# Redesigning a nanobody against a putative Mycobacterium membrane protein

The target was a putative membrane protein from Mycobacterium, possibly a single domain of it: MRDHFFGRHQARRLSRRFARVGVEIPSGRLREMLVGMPVSDDEMTSVSFALIAIRINHENRVAKVRRLQRRCRQALISVGLASSR

The starting nanobody, numbered sequentially along its chain, was: QVQLQESGGGLVQAGDSLRLSCAASGRTSSIKPMGWFRQAPGKEREFVAGITLSNGRAHYADFVKGRFTISRDNVKNTVYLQMNSLKPEDTAVYYCAAILMPGWGPDAEDFTYWGQGTQVTVSS

Computed backbone of the complex, before any changes:
């Protein structure tokens, strides 16, 4: 199958990302799921919660970076106004 | 489609218990799992607990360590989060989520519904 080349590295990365959001699935099992082996309802539940958490954390991280960029820009303007003038 | 209403949050002391509820309405027969997430100020939203509605099997984040228990009442279309031995670190907005089509595809987000959240504050 063409996609087997991805499986080991991507599955290990995905397993670690799942663990960071509290979902424990061994990377070997994730690899089996990714190549289309049958997935139980319980496993699909765990996968779905992990993917949702990862997605939301990504969106929140993007928003936080934008907020920090605004705050840093405001701080640099304030320091630059004081120090450049 | 699906509406979720959380309740049961509040201000408590460390060591206290709270029970959160999440009542689902709308297309409730299509919901596969339900669960709880939380988000503390300045932190990322994180998974707390989930339950597969078809068989009642529960899934917990590691930080729970047996302090929280998720349960369901399929007649009332409600899930509960019993939170015992609360710590100040548990202070967060707790969100209920319901998933209609679990999966890997890009459409999965279109089938996930959220409540508005309920505040839990644990003072030391």
């Amino acid at each position: 199958m063409r996609d087997h080349f991805f499986g080991r590295h991507q599955a290990r990365r995905l397993s670690r990302r799942f663990a960071r959001v509290g979902v424990e699935i061994p990377s070997g099992r994730l690899r089996e799921m990714l190549v289309g082996m049958p997935v139980s309802d319980d496993e699909m539940t765990s996968v779905s919660f992990a993917l949702i958490a990862i997605r939301i954390n990504h969106e929140n991280r993007v928003a936080k970076v934008r907020r920090l960029q605004r705050r840093c820009r405001q701080a640099l303007i304030s320091v630059g106004l004081a120090s450049s003038r | 489609q699906v509406q979720l209403q959380e309740s049961g949050g509040g201000l408590v002391q460390a060591g206290d218990s709270l029970r959160l509820s999440c009542a689902a309405s709308g297309r409730t027969s299509s919901i596969k799992p339900m669960g709880w997430f939380r988000q503390a100020p300045g932190k990322e939203r994180e998974f707390v607990a989930g339950i597969t509605l078809s068989n009642g099997r529960a899934h917990y984040a590691d930080f729970v360590k047996g302090r929280f228990t998720i349960s369901r009442d399929n007649v009332k279309n409600t899930v509960y989060l019993q939170m015992n031995s609360l710590k100040p670190e548990d202070t967060a907005v707790y969100y209920c989520a319901a998933i209609l089509m679990p999966g890997w595809g890009p459409d999965a987000e279109d089938f996930t519904y959220w409540g508005q959240g309920t505040q839990v504050t644990v003072s030391s």

Every structure and binding effect here was computed, and none was measured.

## Step 1: I51F/T112F

Once I51F/T112F was made, the predicted interaction with the target was undermined. The binder's Thr112, in CDR3, had rested against target Ile52, while Ile51 in CDR2 had no steady contact. The variant could not be placed reliably, so it was unclear which bulky ring was responsible.

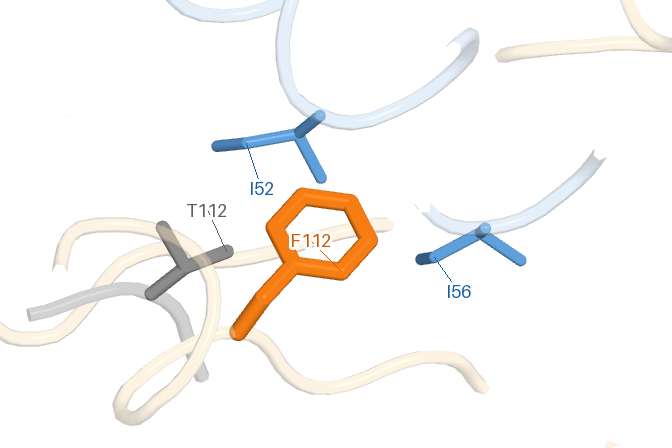
T112F near target Ile52 and Ile56, with the old side chain gray, the new one orange and target residues blue. Here and below, any dashes link polar atoms that lie close in one sampled model; the text goes by what most predictions agree on, which may be fewer bonds.

## Step 2: R57I/G103F

The R57I/G103F variant was predicted to bind more weakly than the running best. Binder Arg57 in CDR2 had formed a salt bridge with target Asp42, and the backbone of Gly103 in CDR3 had hydrogen-bonded to target Ser48. No dependable pose emerged, but isoleucine cannot form that bridge, and phenylalanine may have crowded the backbone's close approach.

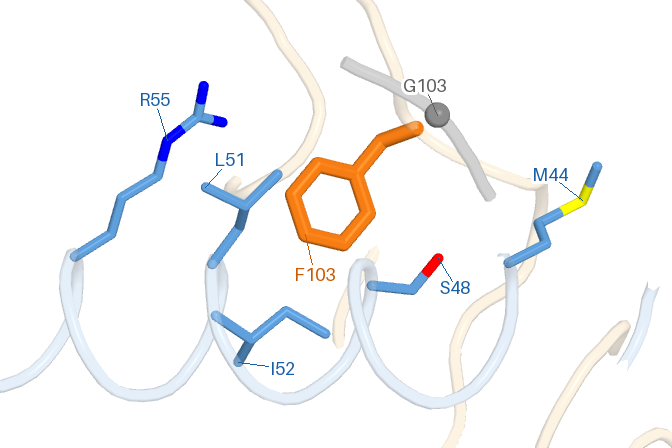
G103F with target Met44, Ser48, Leu51, Ile52 and Arg55.

## Step 3: M34T/I99W

Grafting M34T/I99W onto the running best loosened its modelled grip. Met34 in CDR1 had only grazed target Phe49, whereas Ile99 in CDR3 nestled against target Ser48, Phe49 and Ile52. Tryptophan may have been too large there, though the variant's position was uncertain and neither replacement was tested alone.

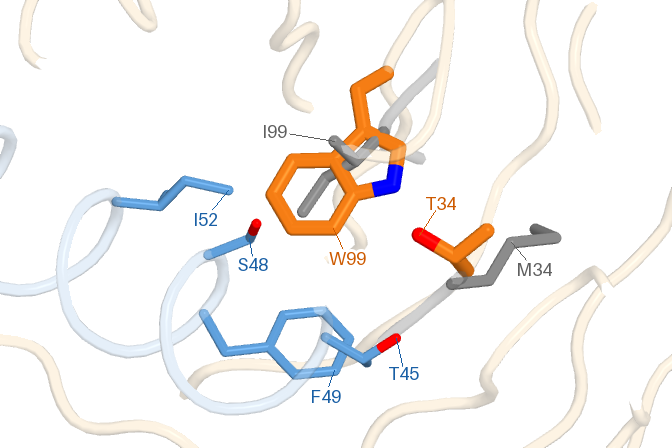
I99W and M34T with target Thr45, Ser48, Phe49 and Ile52.

## Step 4: R57K/E109D

Variant R57K/E109D behaved in the predictions as roughly equivalent to the running best. Lys57 still touched target Asp42 but lost arginine's salt bridge. In CDR3, Glu109 had paired with target Arg55 while lying near the like-charged target Glu59, and the shorter Asp109 kept neither contact. Neither bridge appeared essential, although relief from repulsion may have offset their loss.

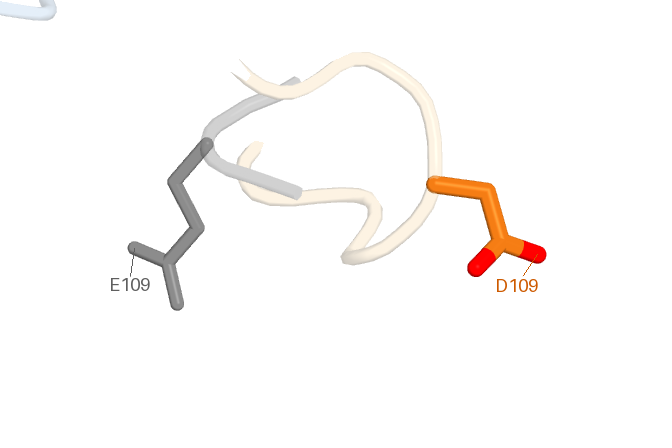
E109D, with the old binder laid onto the new pose and no target residue close enough to draw.

## Step 5: G35D/I99Y

There was reason to expect that G35D/I99Y made binding weaker. Gly35 in CDR1 had lightly brushed target Phe49, a ring that Ile99 also contacted. Without a trustworthy pose, both a buried charge and an oversized tyrosine remained plausible causes.

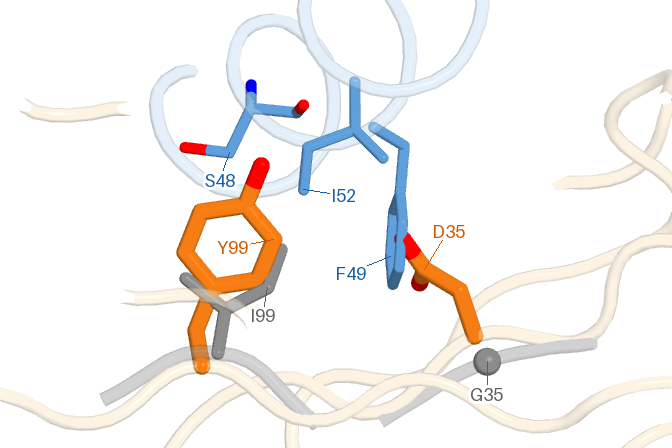
I99Y and G35D, overlaid on the earlier pose, with target Ser48, Phe49 and Ile52.

## Step 6: G35R/P102K

Against the target, G35R/P102K was predicted to perform worse than the running best. Pro102 in CDR3 had skimmed target Met44 and Ser48, as Gly35 had Phe49. The new arrangement was unresolved, but long, charged side chains probably fitted poorly against this largely nonpolar surface.

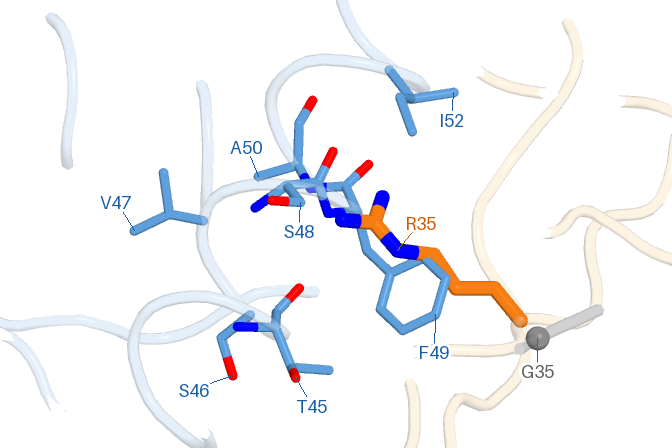
G35R, overlaid on the earlier pose, with the target stretch from Thr45 to Ala50, plus Ile52.

## Step 7: P106S

With P106S in place, the predicted interaction was essentially preserved. Neither proline nor serine at this CDR3 position made a lasting target contact. Binder Glu109 no longer sat near target Glu59, but that brought no clear gain, and the running best stayed unchanged.

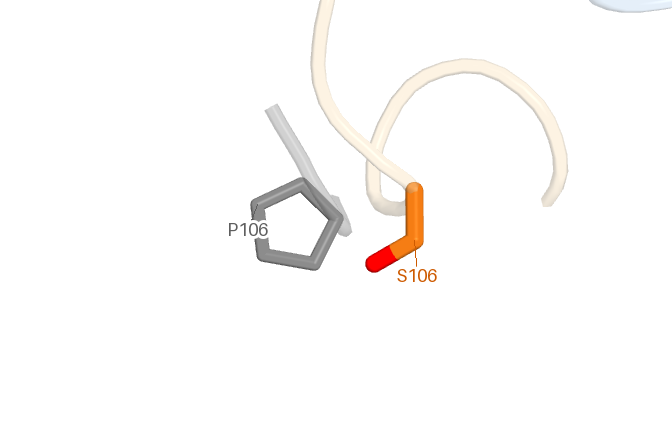
P106S, with no target residue near enough to show.

## Step 8: G50L

Compared with the running best, G50L was computed to bind more weakly. Gly50 in CDR2 had been just within reach of target Phe49. The variant had no well-defined pose, but this lone replacement suggested that glycine left room for the target's ring, and that leucine took it away.

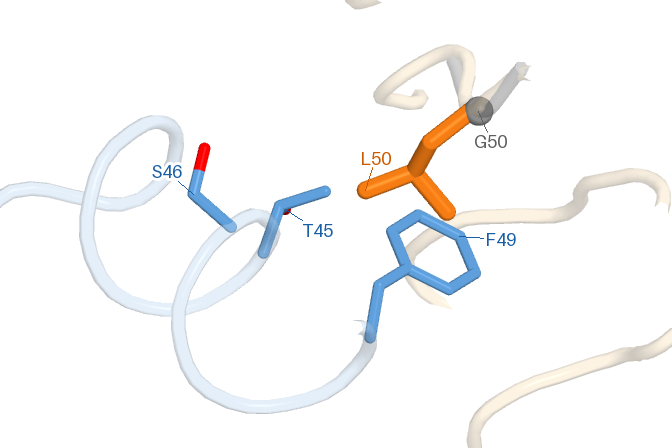
G50L, overlaid on the earlier pose, with target Thr45, Ser46 and Phe49.

## Step 9: D107P

Adding D107P left the modelled grip about the same, and it was not kept. Asp107 in CDR3 had no regular partner on the target. The proline variant could not be positioned with confidence, so its contacts offered no explanation.

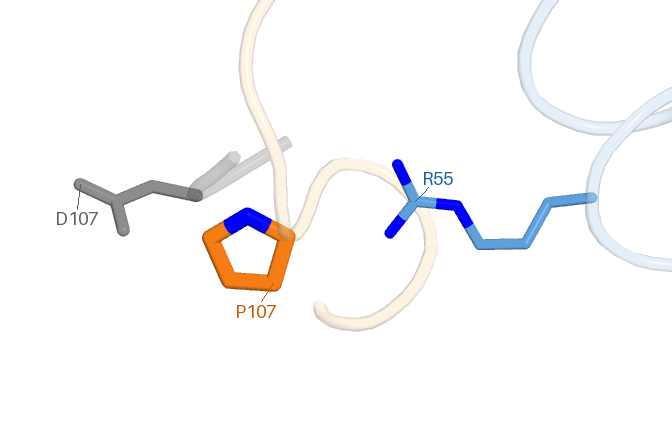
D107P near target Arg55.

## Step 10: I99Y

Variant I99Y behaved as a compromised binder in the predictions. Its pose was unreliable, but the tyrosine was now shown to be costly without G35D. Together with the tryptophan variant, this suggested that the space beside target Ser48, Phe49 and Ile52 suited a compact aliphatic side chain better than a large ring.

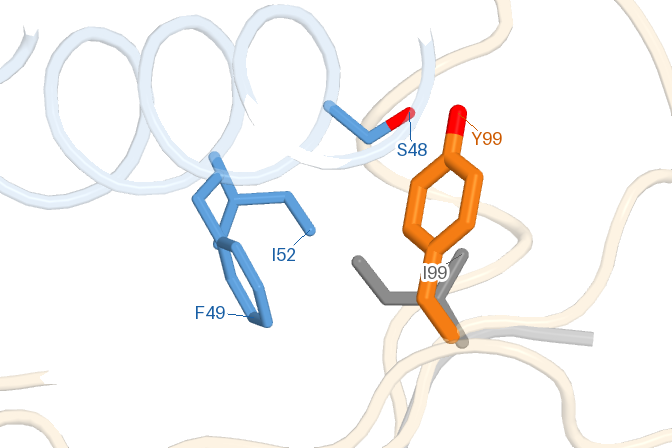
I99Y, overlaid on the earlier pose, with target Ser48, Phe49 and Ile52.

## Step 11: P102V/T112L

P102V/T112L was expected to weaken binding. Pro102 had lain at the edge of target Met44 and Ser48, and Thr112 against target Ile52. No convincing complex was obtained. Losing proline may have loosened CDR3, or leucine may have been too long at 112.

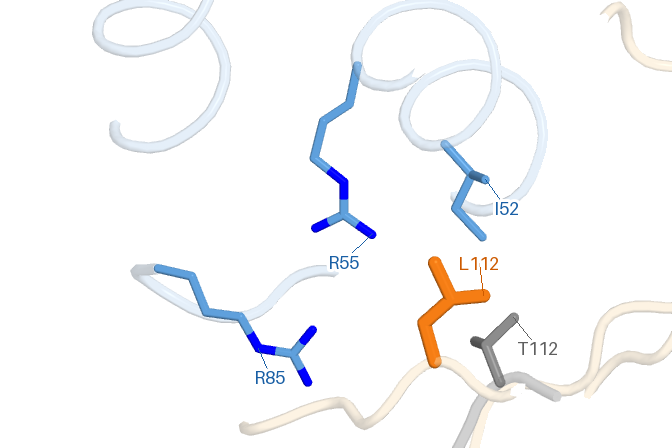
T112L with target Ile52, Arg55 and Arg85.

## Step 12: T52M/E109D

The T52M/E109D variant performed about on par with the running best in the calculations, and was set aside. Binder Thr52 in CDR2 had hydrogen-bonded to target Asp42 and Thr45 and, unlike methionine, carried a hydroxyl. Glu109 had bridged to target Arg55. With the new pose in doubt, the contacts did not explain this tolerance.

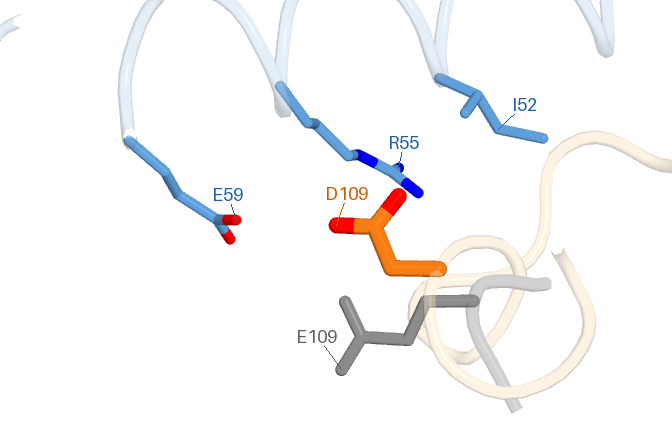
E109D with target Ile52, Arg55 and Glu59.

## Step 13: P33N/G35W

Once P33N/G35W was introduced, the computed interaction suffered. Pro33 in CDR1 had leaned on target Thr45 and Phe49, with Gly35 nearby. The variant found no settled placement. Asparagine may have been too polar for that patch, or tryptophan too big for glycine's space.

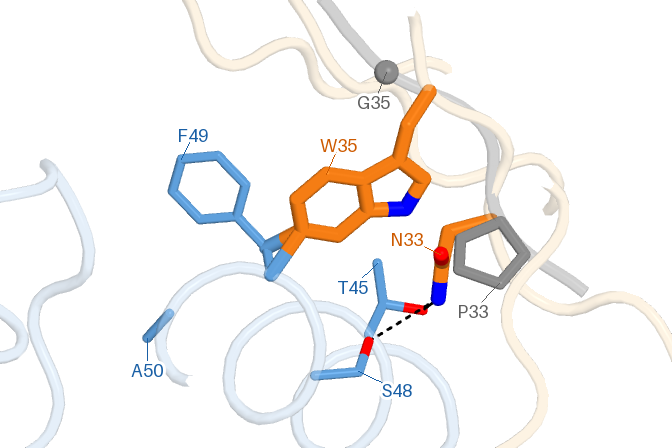
P33N and G35W with target Thr45, Ser48, Phe49 and Ala50.

## Step 14: P33L/D110Y

The P33L/D110Y variant was predicted to bind far more tightly, and became the running best. Leu33 met target Thr45 and Phe49 as proline had, perhaps covering them more fully. Position 110 in CDR3 had no steady target contact before or after, but tyrosine could have acted indirectly, so neither replacement earned sole credit.

The gain came even though binder Thr52 lost its hydrogen bond to target Asp42, and Glu109 its salt bridge to target Arg55.

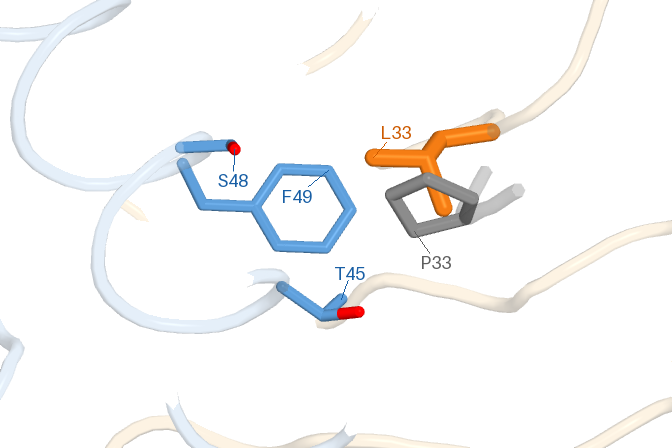
P33L with target Thr45, Ser48 and Phe49.

## Step 15: W104S/P106D

Grafting W104S/P106D onto the new running best greatly loosened its predicted grip. Trp104 in CDR3 had sat among target Met33, Met44 and Val47, while Pro106 had no stable contact. No credible pose remained. Trading a large indole for a small, polar serine at that hydrophobic patch was the likelier cause, though the aspartate may have contributed.

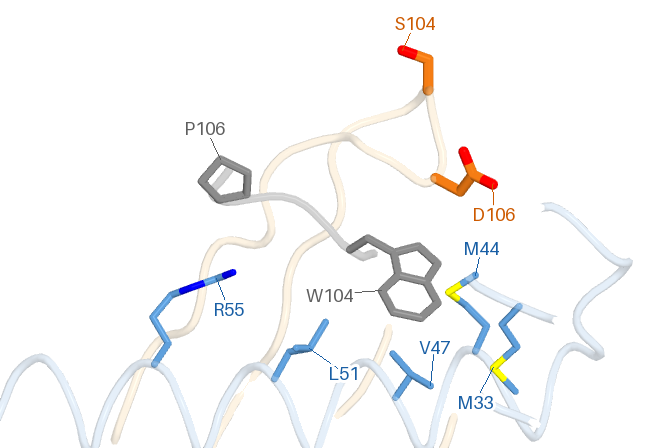
W104S and P106D, overlaid on the earlier pose, with target Met33, Met44, Val47, Leu51 and Arg55.

## Step 16: D107P

Variant D107P, now built on P33L/D110Y, behaved as an improved binder in the predictions and was carried forward. Like aspartate, Pro107 made no persistent target contact, but its neighbor Ala108 now rested against target Arg55. Proline may have steadied a useful loop shape. Since it had made little difference in step 9, its value apparently depended on the surrounding sequence.

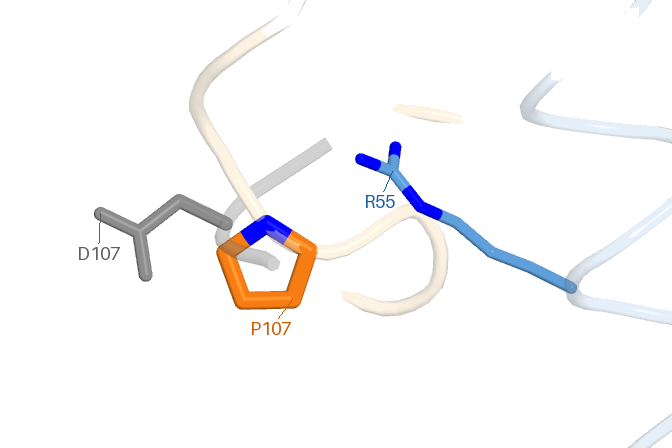
D107P near target Arg55.

## Step 17: P102S/P106A

There was reason to expect that P102S/P106A made binding much weaker. In the running best, Pro102 grazed target Ser48, and the backbone of Pro106 hydrogen-bonded to target Arg55. The variant's placement was uncertain. Alanine has the same backbone carbonyl, so lost loop rigidity was a plausible cause, although Pro106 had been replaceable in the starting design.

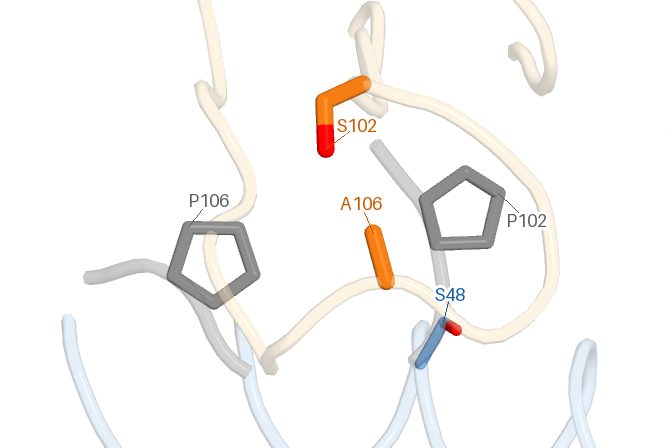
P106A and P102S, overlaid on the earlier pose, with target Ser48.

## Step 18: T52R/T112V

Against the target, T52R/T112V was predicted to outperform the running best, and took its place. Binder Thr52 had by then only brushed target Thr45. The longer Arg52 hydrogen-bonded to it, lay against target Asp41 and hydrogen-bonded to that residue's backbone. Val112, threonine's nonpolar counterpart in shape, kept the contact with target Ile52.

Elsewhere, binder His59 gained contact with target Asp42 and Ile99 with target Ser48, while Glu109 was no longer near target Glu59. Either replacement could have driven the gain.

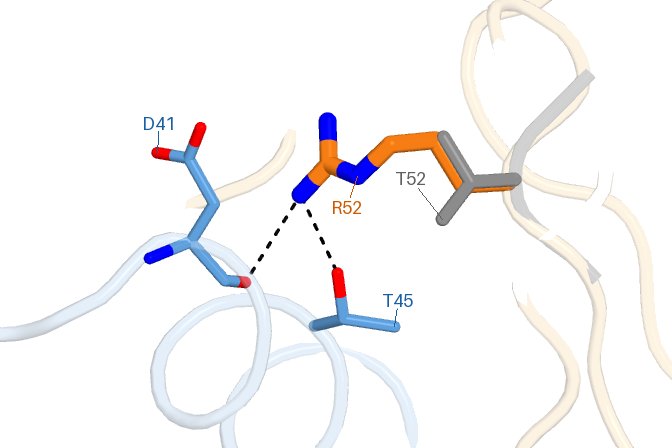
T52R with target Asp41 and Thr45.

## Step 19: L33Y/G50D

With L33Y/G50D, the predicted interaction was severely undermined. Leu33 had covered target Thr45 and Phe49, and Gly50 had just reached the same ring. The complex could not be modelled reliably. Tyrosine may have overfilled the site, or aspartate may have put bulk and charge where even leucine had been unwelcome.

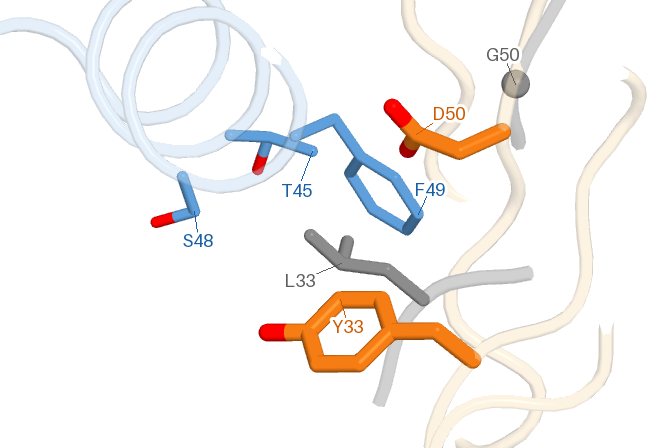
L33Y and G50D with target Thr45, Ser48 and Phe49.

## The overall best: P33L/T52R/D107P/D110Y/T112V

The design from step 18 was the overall best, with a confidently modelled interface and far stronger predicted binding than the start: QVQLQESGGGLVQAGDSLRLSCAASGRTSSIKLMGWFRQAPGKEREFVAGIRLSNGRAHYADFVKGRFTISRDNVKNTVYLQMNSLKPEDTAVYYCAAILMPGWGPPAEYFVYWGQGTQVTVSS

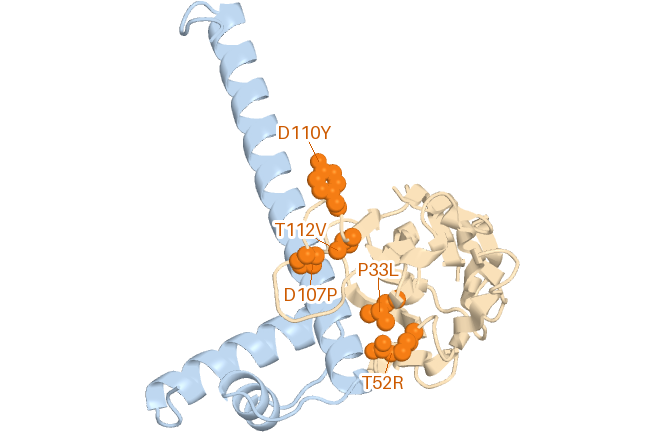
The final complex, with the target pale blue, the binder pale orange and the replaced side chains as orange spheres.

## What this target wants from a binder

The predictions favored a close nonpolar fit along the target helix bearing Thr45, Phe49, Ile52 and Ile56. Binder Leu33, Ile99 and Val112 supplied modestly sized aliphatic side chains, supported by the untested framework aromatics Phe37, Phe47 and Trp114. A large ring appeared to suit position 104, where tryptophan reached target Leu14, Met33, Leu34, Met44, Val47 and Leu51.

Polar contacts bordered this core. Binder Arg52 reached target Asp41 and Thr45, Arg57 paired with target Asp42, and framework Glu44 with target Arg61. The salt bridges from positions 57 and 109 seemed expendable. In CDR3, the predictions favored Pro107 once Leu33 and Tyr110 were present, and every variant lacking Pro102 fared worse.

The predictions argued against crowding target Phe49 or placing charge beside it. Variants that replaced binder glycine at 35, 50 or 103, or put a large ring at 99, all lost ground, though only G50L and I99Y were tested alone. The favored binder stayed small at those glycines, compact and aliphatic at 99, and large and hydrophobic at 104.